# Fitting a nanobody to the strand and helix surface of a STAS protein

How can a binder cover greasy side chains while also satisfying the backbone groups and charges beside them? That problem arises on the cytoplasmic STAS component of the ABC transporter that maintains outer-membrane lipid asymmetry, where a short strand lies next to a helical surface bearing methionine and glutamate. All structures and binding effects described here come from computation, not experiment.

Target sequence: MSESLSWMQTGDTLALSGELDQDVLLPLWEMREEAVKGITCIDLSRVSRVDTGGLALLLHLIDLAKKQGNNVTLQG

Starting nanobody: QVQLVESGGGLVQAGDSLRLSCAASGRTSGLLRVAWFRQAPGKEREFVAAIDTIDGSTYYADSVRGRFTISKDNAKNTVNLRMNSLKSEDTAIYYCAAAQHNLLSVLRSPKGYYYWGQGTQVTVSS

Numbering is sequential along each chain, rather than following an antibody scheme. All mutations are in the binder. Each mutant is built from and compared with the running best, initially the starting nanobody.

## 1. p.Arg27His/p.Ser105Phe/p.Val106Leu

In CDR1, Arg27 hydrogen-bonds to target Ser2 and Ser4. In CDR3, Ser105 hydrogen-bonds to target Glu34, and Val106 rests on Met31 and Glu34. These mutations are predicted to weaken binding.

His27 meets target Met1 but loses the Ser2 bond. Phe105 lies against Glu34 and Lys37, Leu106 leaves Met31, and binder Leu103 leaves Glu34. Losing two hydrogen bonds probably outweighs the added bulk.

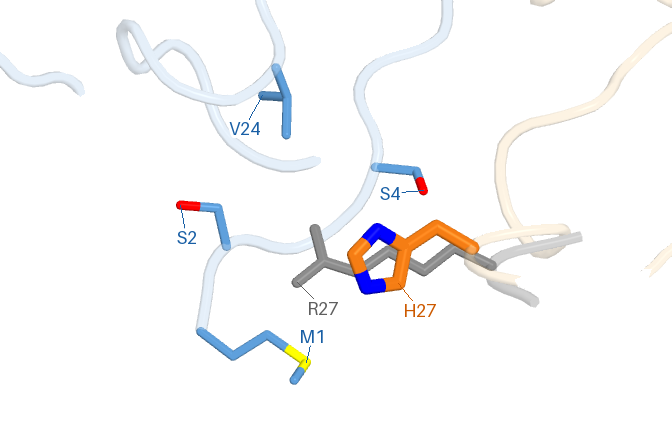
The p.Arg27His site with target Met1, Ser2 and Ser4, showing the old side chain in gray, the new in orange and target residues in blue. Dashes in these pictures mark polar contacts in a single prediction; the text goes by what most predictions agree on, which may be fewer bonds.

## 2. p.Asn102Val/p.Leu103Phe

Consider two CDR3 neighbors: Asn102 touches target Met8 and hydrogen-bonds to the Gln9 backbone, while Leu103 spans target Trp7, Gln9, Met31, Glu34 and Ala35. The double mutation hurts predicted binding.

Phe103 keeps those partners and adds Met8, but Val102 only grazes the strand, and binder Val106 loses Met31. Valine's side chain cannot hydrogen-bond, which may be part of the cost.

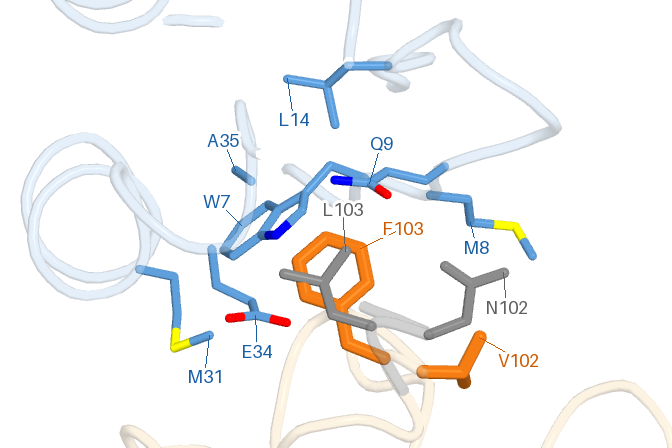
The p.Asn102Val/p.Leu103Phe sites with target Trp7, Met8, Gln9, Met31 and Glu34.

## 3. p.Leu103Trp/p.Ser105Thr/p.Lys111Glu

Leu103 bridges the target's strand and helix, Ser105 bonds to target Glu34, and Lys111 brushes Met31. With these mutations in place, the target is modelled as engaged far worse than by the running best.

No reliable pose emerges. Tryptophan may be too large for the space, and Glu111 could be repelled by the acidic helix.

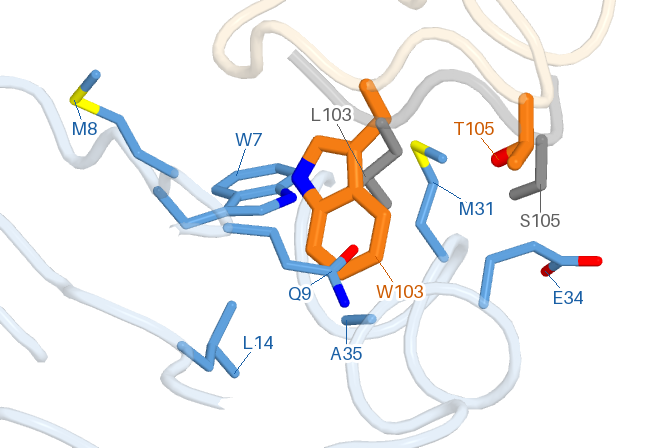
The p.Leu103Trp/p.Ser105Thr sites with target Trp7, Gln9, Met31, Glu34 and Ala35.

## 4. p.Gly30Ser/p.Gln100Asn/p.Asn102Gly

Gly30, in CDR1, skims target Ser4 and Ser6. Gln100 pairs backbones with target Trp7 and touches Ser6 and Pro27, while Asn102 holds Met8 and Gln9. Predicted engagement by this mutant wanes.

Ser30 settles on target Ser4. Asn100 keeps the pairing and bonds to the Leu5 backbone but falls short of Pro27. Gly102 loses the Gln9 bond, and binder Arg27 its Ser4 bond. Shortening the CDR3 side chains plausibly weakens the grip.

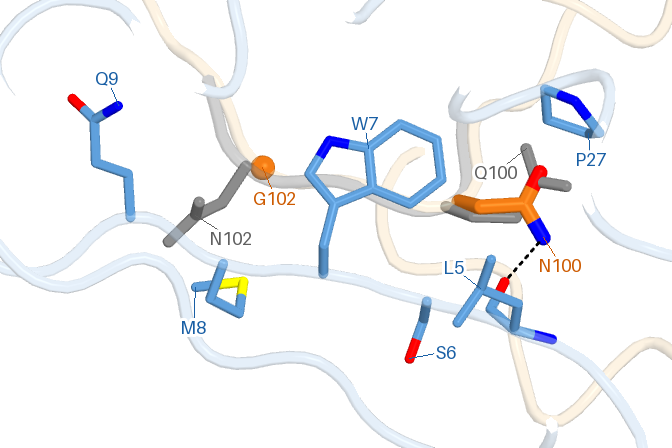
The p.Gln100Asn/p.Asn102Gly sites with target Leu5 to Gln9 and Pro27.

## 5. p.Leu32Ile/p.Leu104Pro/p.Ser105Asn

Leu32, in CDR1, covers target Ser6 and Met8, Leu104 has no lasting contact, and Ser105 bonds to target Glu34. This mutant is predicted to bind tighter and becomes the running best.

Ile32 keeps Ser6, Pro104 grazes Gln9, and Asn105 brushes Glu34 and Lys37. The gains appear elsewhere: binder Ile54 in CDR2 reaches target Met8, and binder Lys111 forms a salt bridge with Glu34. Proline may stiffen CDR3 helpfully, though no mutation is tested alone.

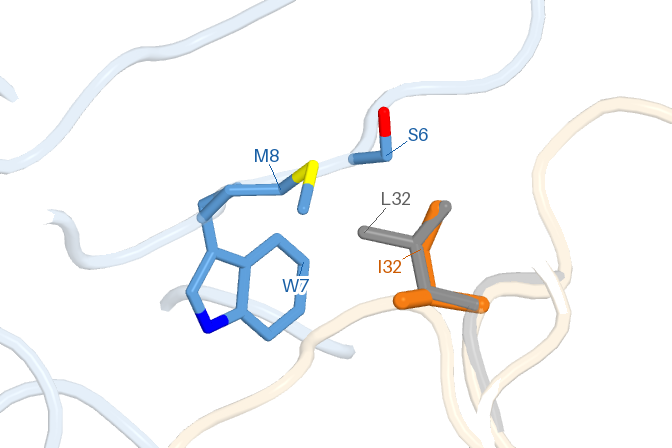
The p.Leu32Ile site with target Ser6, Trp7 and Met8.

## 6. p.Ser29Tyr/p.Asn102Phe/p.Asn105His

Ser29 lightly touches target Ser4, Asn102 bonds to the Gln9 backbone, and Asn105 sits near Glu34 and Lys37. Placing rings at all three binder positions greatly weakens predicted binding.

The complex cannot be modelled with confidence. Crowding is possible, and Phe102 removes a polar group facing the target's backbone.

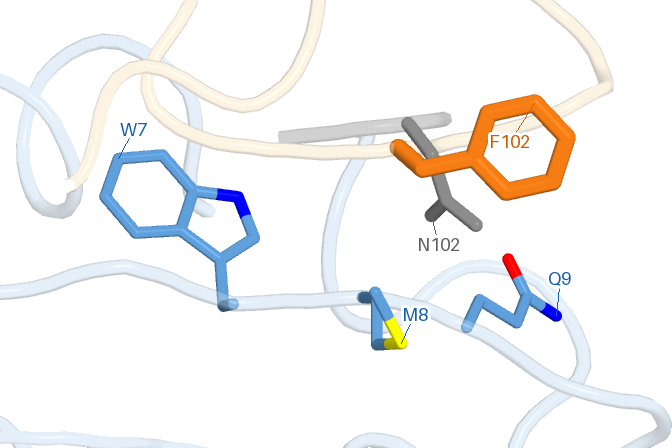
The p.Asn102Phe site with target Trp7, Met8 and Gln9.

## 7. p.Gly30Phe/p.Asn105Asp/p.Val106Ile

Here Gly30 borders target Ser4 and Ser6, Asn105 borders Glu34 and Lys37, and Val106 covers Met31 and Glu34. The combination is expected to hurt binding.

Phe30 merely skims the target's N-terminal stretch, and Ile106 keeps valine's partners. Asp105 gains a salt bridge with target Lys37, but binder Gln100 loses a bond to the Leu5 backbone and Tyr114 leaves Glu30. An acid so near target Glu34 may cancel the bridge's benefit.

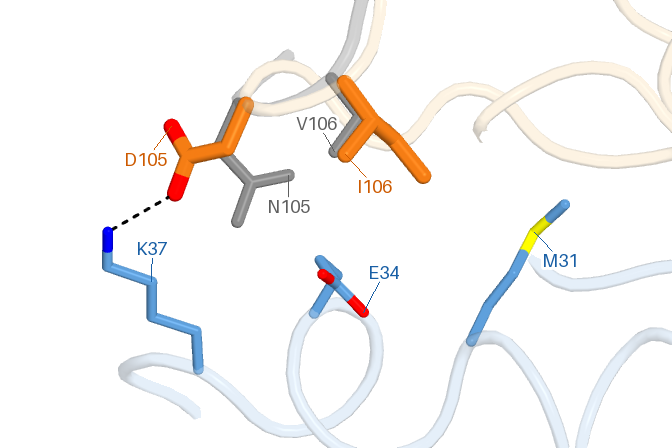
The p.Asn105Asp/p.Val106Ile sites with target Met31, Glu34 and Lys37.

## 8. p.His101Leu/p.Lys111Gly/p.Tyr114Ile

In CDR3, His101 touches target Trp7 and Met31, Lys111 pairs with Glu34, and Tyr114 lies on Pro27 and Glu30. With all three replaced, predicted engagement is far worse than for the running best.

No dependable pose is found. Removing two rings and the salt bridge together probably leaves too little support along the helix.

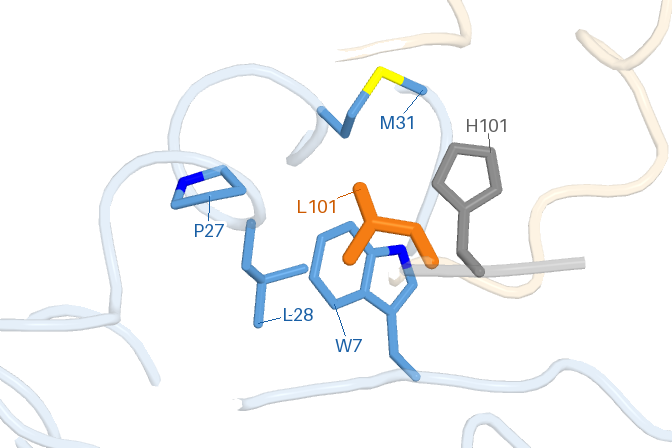
The p.His101Leu mutation, overlaid on the running best's pose, with target Trp7, Pro27, Leu28 and Met31.

## 9. p.Ile32Leu/p.Tyr114His

Ile32 touches target Ser6, and Tyr114 covers Pro27 and Glu30. Computed engagement by this mutant declines.

The restored Leu32 regains target Met8, and binder Asn105 bonds to the Glu34 backbone. His114 keeps Pro27 but trades Glu30 for Trp7 and Met31. Either that shift or the reversion could be responsible; the contacts do not settle it.

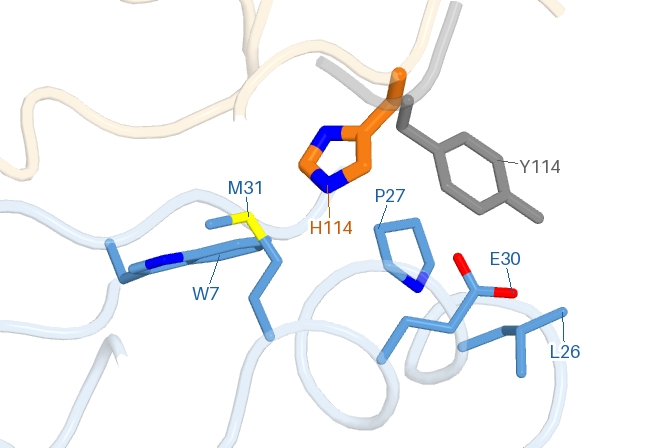
The p.Tyr114His site with target Trp7, Pro27, Glu30 and Met31.

## 10. p.Leu103Phe/p.Val106Arg

Leu103 nestles against target Trp7, Glu34 and Ala35, with Val106 beside it on Met31 and Glu34. The mutant is predicted to be much looser than the running best.

Its pose is unresolved. Phe103 retains a pose in mutant 2, so suspicion falls partly on Arg106, which brings a long, charged side chain to a greasy contact.

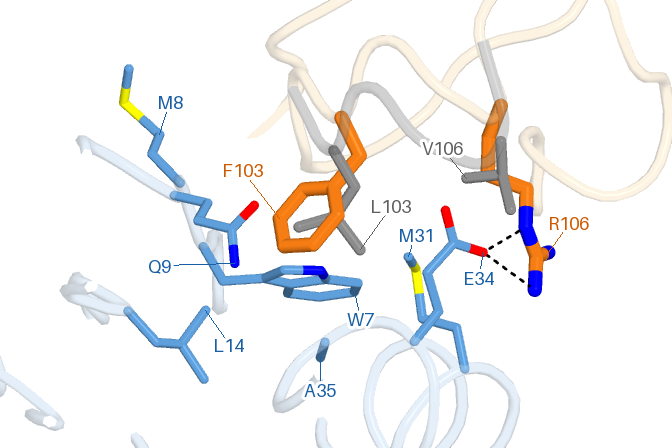
The p.Leu103Phe/p.Val106Arg sites with target Trp7, Met31, Glu34 and Ala35.

## 11. p.Gly30Pro/p.Tyr114Ile

Gly30 skims target Ser4 and Ser6, while Tyr114 rests on Pro27 and Glu30. These mutations leave predicted binding about as it is, and the running best stays.

Pro30 remains peripheral, and Ile114 only brushes target Trp7 and Pro27. Perhaps in compensation, binder Pro104 closes on Gln9 and Asn105 bonds to the Glu34 backbone, while Ile32 moves from Ser6 to Met8. Ile114 alone is therefore unlikely to explain mutant 8.

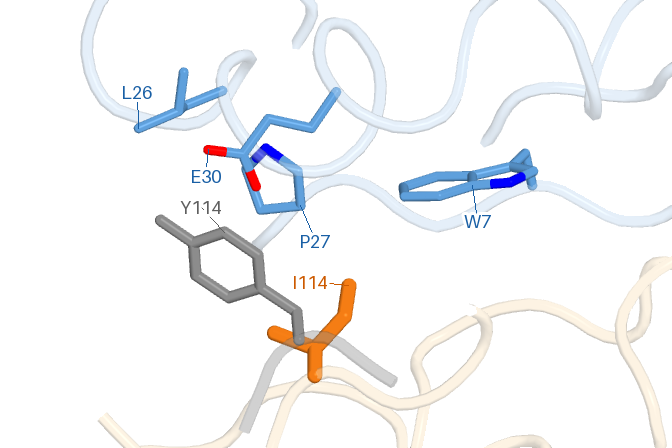
The p.Tyr114Ile site with target Trp7, Leu26, Pro27 and Glu30.

## 12. p.Gly30Ala/p.Ile54Trp/p.Tyr114Phe

This mutant alters all three CDRs: Gly30 near target Ser4, Ile54 on Met8, and Tyr114 on Pro27 and Glu30. The change hurts predicted binding.

Ala30 meets Ser4, Trp54 keeps Met8, and Phe114 exchanges Glu30 for Met31. Despite some added packing, binder Lys111 and Val106 both lose target Glu34, and Gln100 loses its Leu5 bond. The broken salt bridge is a likely contributor.

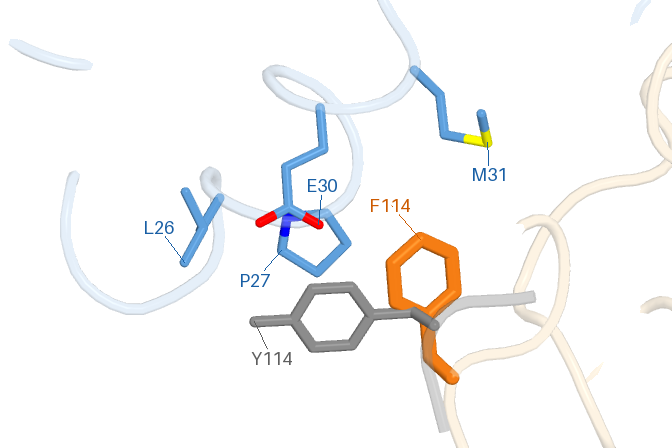
The p.Tyr114Phe site with target Leu26, Pro27, Glu30 and Met31.

## 13. p.Asn102Leu/p.Pro104Asn/p.Val106Ile

Asn102 bonds to the target's Gln9 backbone, Pro104 grazes Gln9, and Val106 covers Met31 and Glu34. With these mutations, the target is modelled as engaged far worse than by the running best.

Leu102 keeps Met8 and pairs backbones with Trp7, but the Gln9 bond disappears. Asn104 makes no stable contact, Ile106 keeps valine's partners, and binder Ile54 leaves Met8. Losing both the polar anchor and proline's rigidity may matter, though the contacts hardly explain so large a drop.

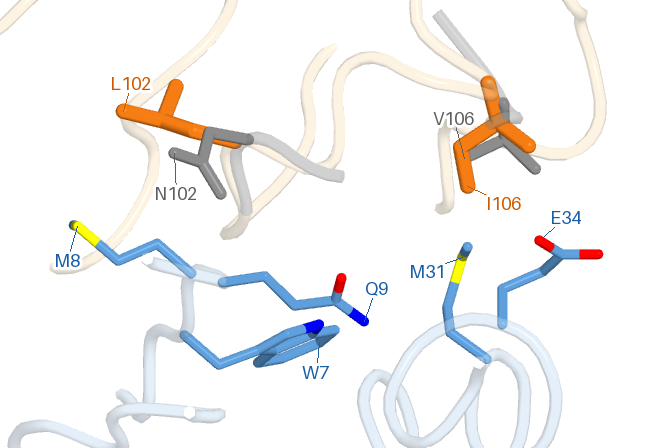
The p.Asn102Leu/p.Val106Ile sites with target Trp7, Met8, Gln9, Met31 and Glu34.

## 14. p.Ser29Arg/p.Leu103Arg/p.Gly112Lys

Ser29 brushes target Ser4, Leu103 fits against Trp7, Glu34 and Ala35, and Gly112 skims Met31. Predicted engagement by this more basic mutant falls sharply.

No credible pose results. Arg103 would push a charge against target Trp7 and Ala35, a cost that nearby Glu34 may not repay.

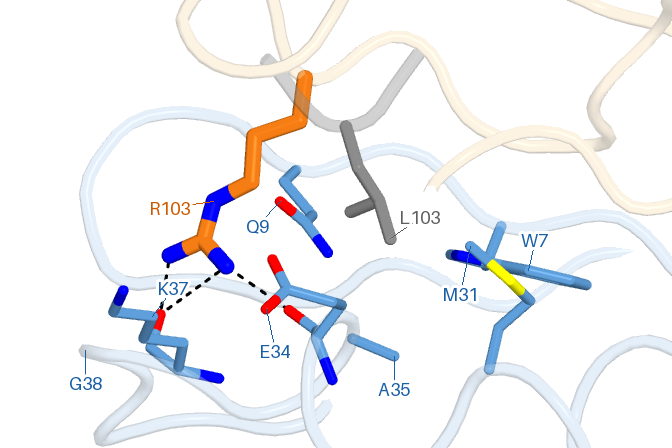
The p.Leu103Arg site with target Trp7, Gln9, Met31, Glu34 and Ala35.

## 15. p.Gly30Asn/p.Tyr114Trp

Gly30 has only glancing contact with target Ser4 and Ser6, and Tyr114 covers Pro27 and Glu30. This pair is computed to bind tighter and is carried forward as the running best.

Asn30 rests on target Ser4 and bonds to the Leu5 backbone, which binder Gln100 releases. Trp114 keeps tyrosine's partners and adds Leu26. Binder Ile32 also gains Met8, and Asn105 bonds to the Glu34 backbone. The amide and the broader ring may both contribute.

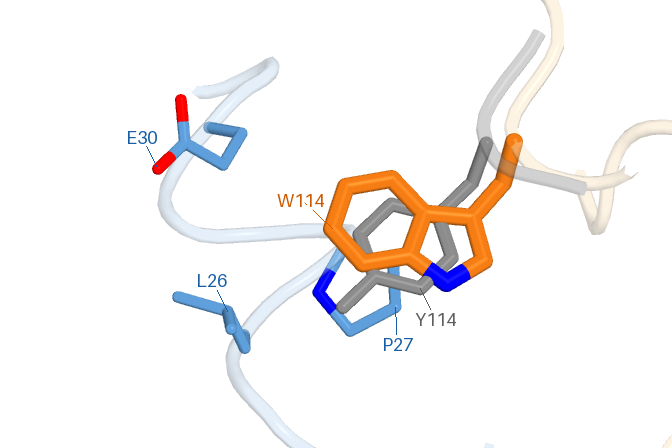
The p.Tyr114Trp site with target Leu26, Pro27 and Glu30.

## 16. p.Arg108Tyr/p.Pro110Val

Neither Arg108 nor Pro110, both in CDR3, has a persistent target contact. Mutating them leaves predicted binding essentially unchanged, and the running best stays.

The new side chains also stay clear of the target, which probably explains the tolerance.

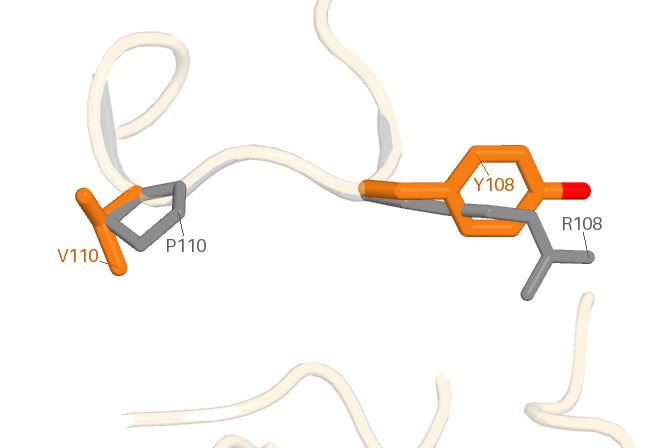
The p.Arg108Tyr/p.Pro110Val sites, with no target residue near enough to draw.

## 17. p.Asn102Asp/p.Arg108Tyr/p.Ser109Lys

Take Asn102, which holds target Met8 and the Gln9 backbone, together with Arg108 and Ser109, which have no lasting contacts. Their replacement helps predicted binding, and this mutant becomes the running best.

Asp102 keeps both interactions, while Tyr108 and Lys109 stay off the target. A carboxylate might accept a backbone hydrogen bond more strongly, but the unchanged contacts leave the gain unexplained.

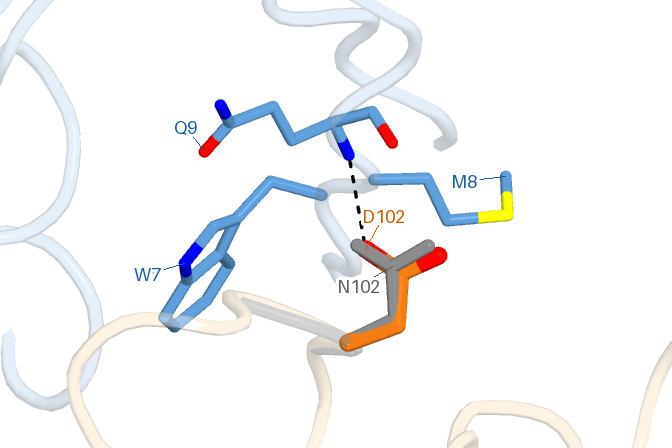
The p.Asn102Asp site with target Trp7, Met8 and Gln9.

## The resulting design

The overall best combines mutants 5, 15 and 17: p.Gly30Asn/p.Leu32Ile/p.Asn102Asp/p.Leu104Pro/p.Ser105Asn/p.Arg108Tyr/p.Ser109Lys/p.Tyr114Trp. Its predicted binding is far better than the starting nanobody's, and its interface is modelled with confidence.

Final sequence: QVQLVESGGGLVQAGDSLRLSCAASGRTSNLIRVAWFRQAPGKEREFVAAIDTIDGSTYYADSVRGRFTISKDNAKNTVNLRMNSLKSEDTAIYYCAAAQHDLPNVLYKPKGYWYWGQGTQVTVSS

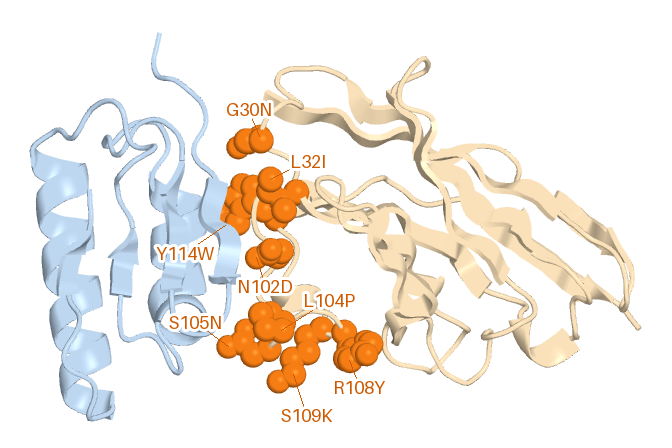
The whole final complex, with the target pale blue, the binder pale orange and side chains differing from the start as orange spheres.

## What this target wants

Along the target's N-terminal stretch and strand, the predictions favor polar partners for the backbone: binder Arg27 for Ser2, Asn30 for Leu5, the Gln100 main chain for Trp7, and Asp or Asn at 102 for Gln9. Binder Ile32 and His101 supply packing on Met8 and Trp7, with Pro104 against Gln9.

Toward the helix, they favor modest aliphatic side chains at binder 103 and 106, a small polar residue at 105, and Lys111 opposite target Glu34. Tryptophan at 114 spans target Leu26, Pro27 and Glu30, although a ring there is not indispensable. Binder positions 108 to 110 lie off the interface and appear permissive.

The predictions discourage nonpolar residues or glycine at 102, aromatics or arginine at 103, enlarging 106, and removing the charge at 111. Since every mutant combines mutations, these preferences are inferred from patterns rather than isolated effects.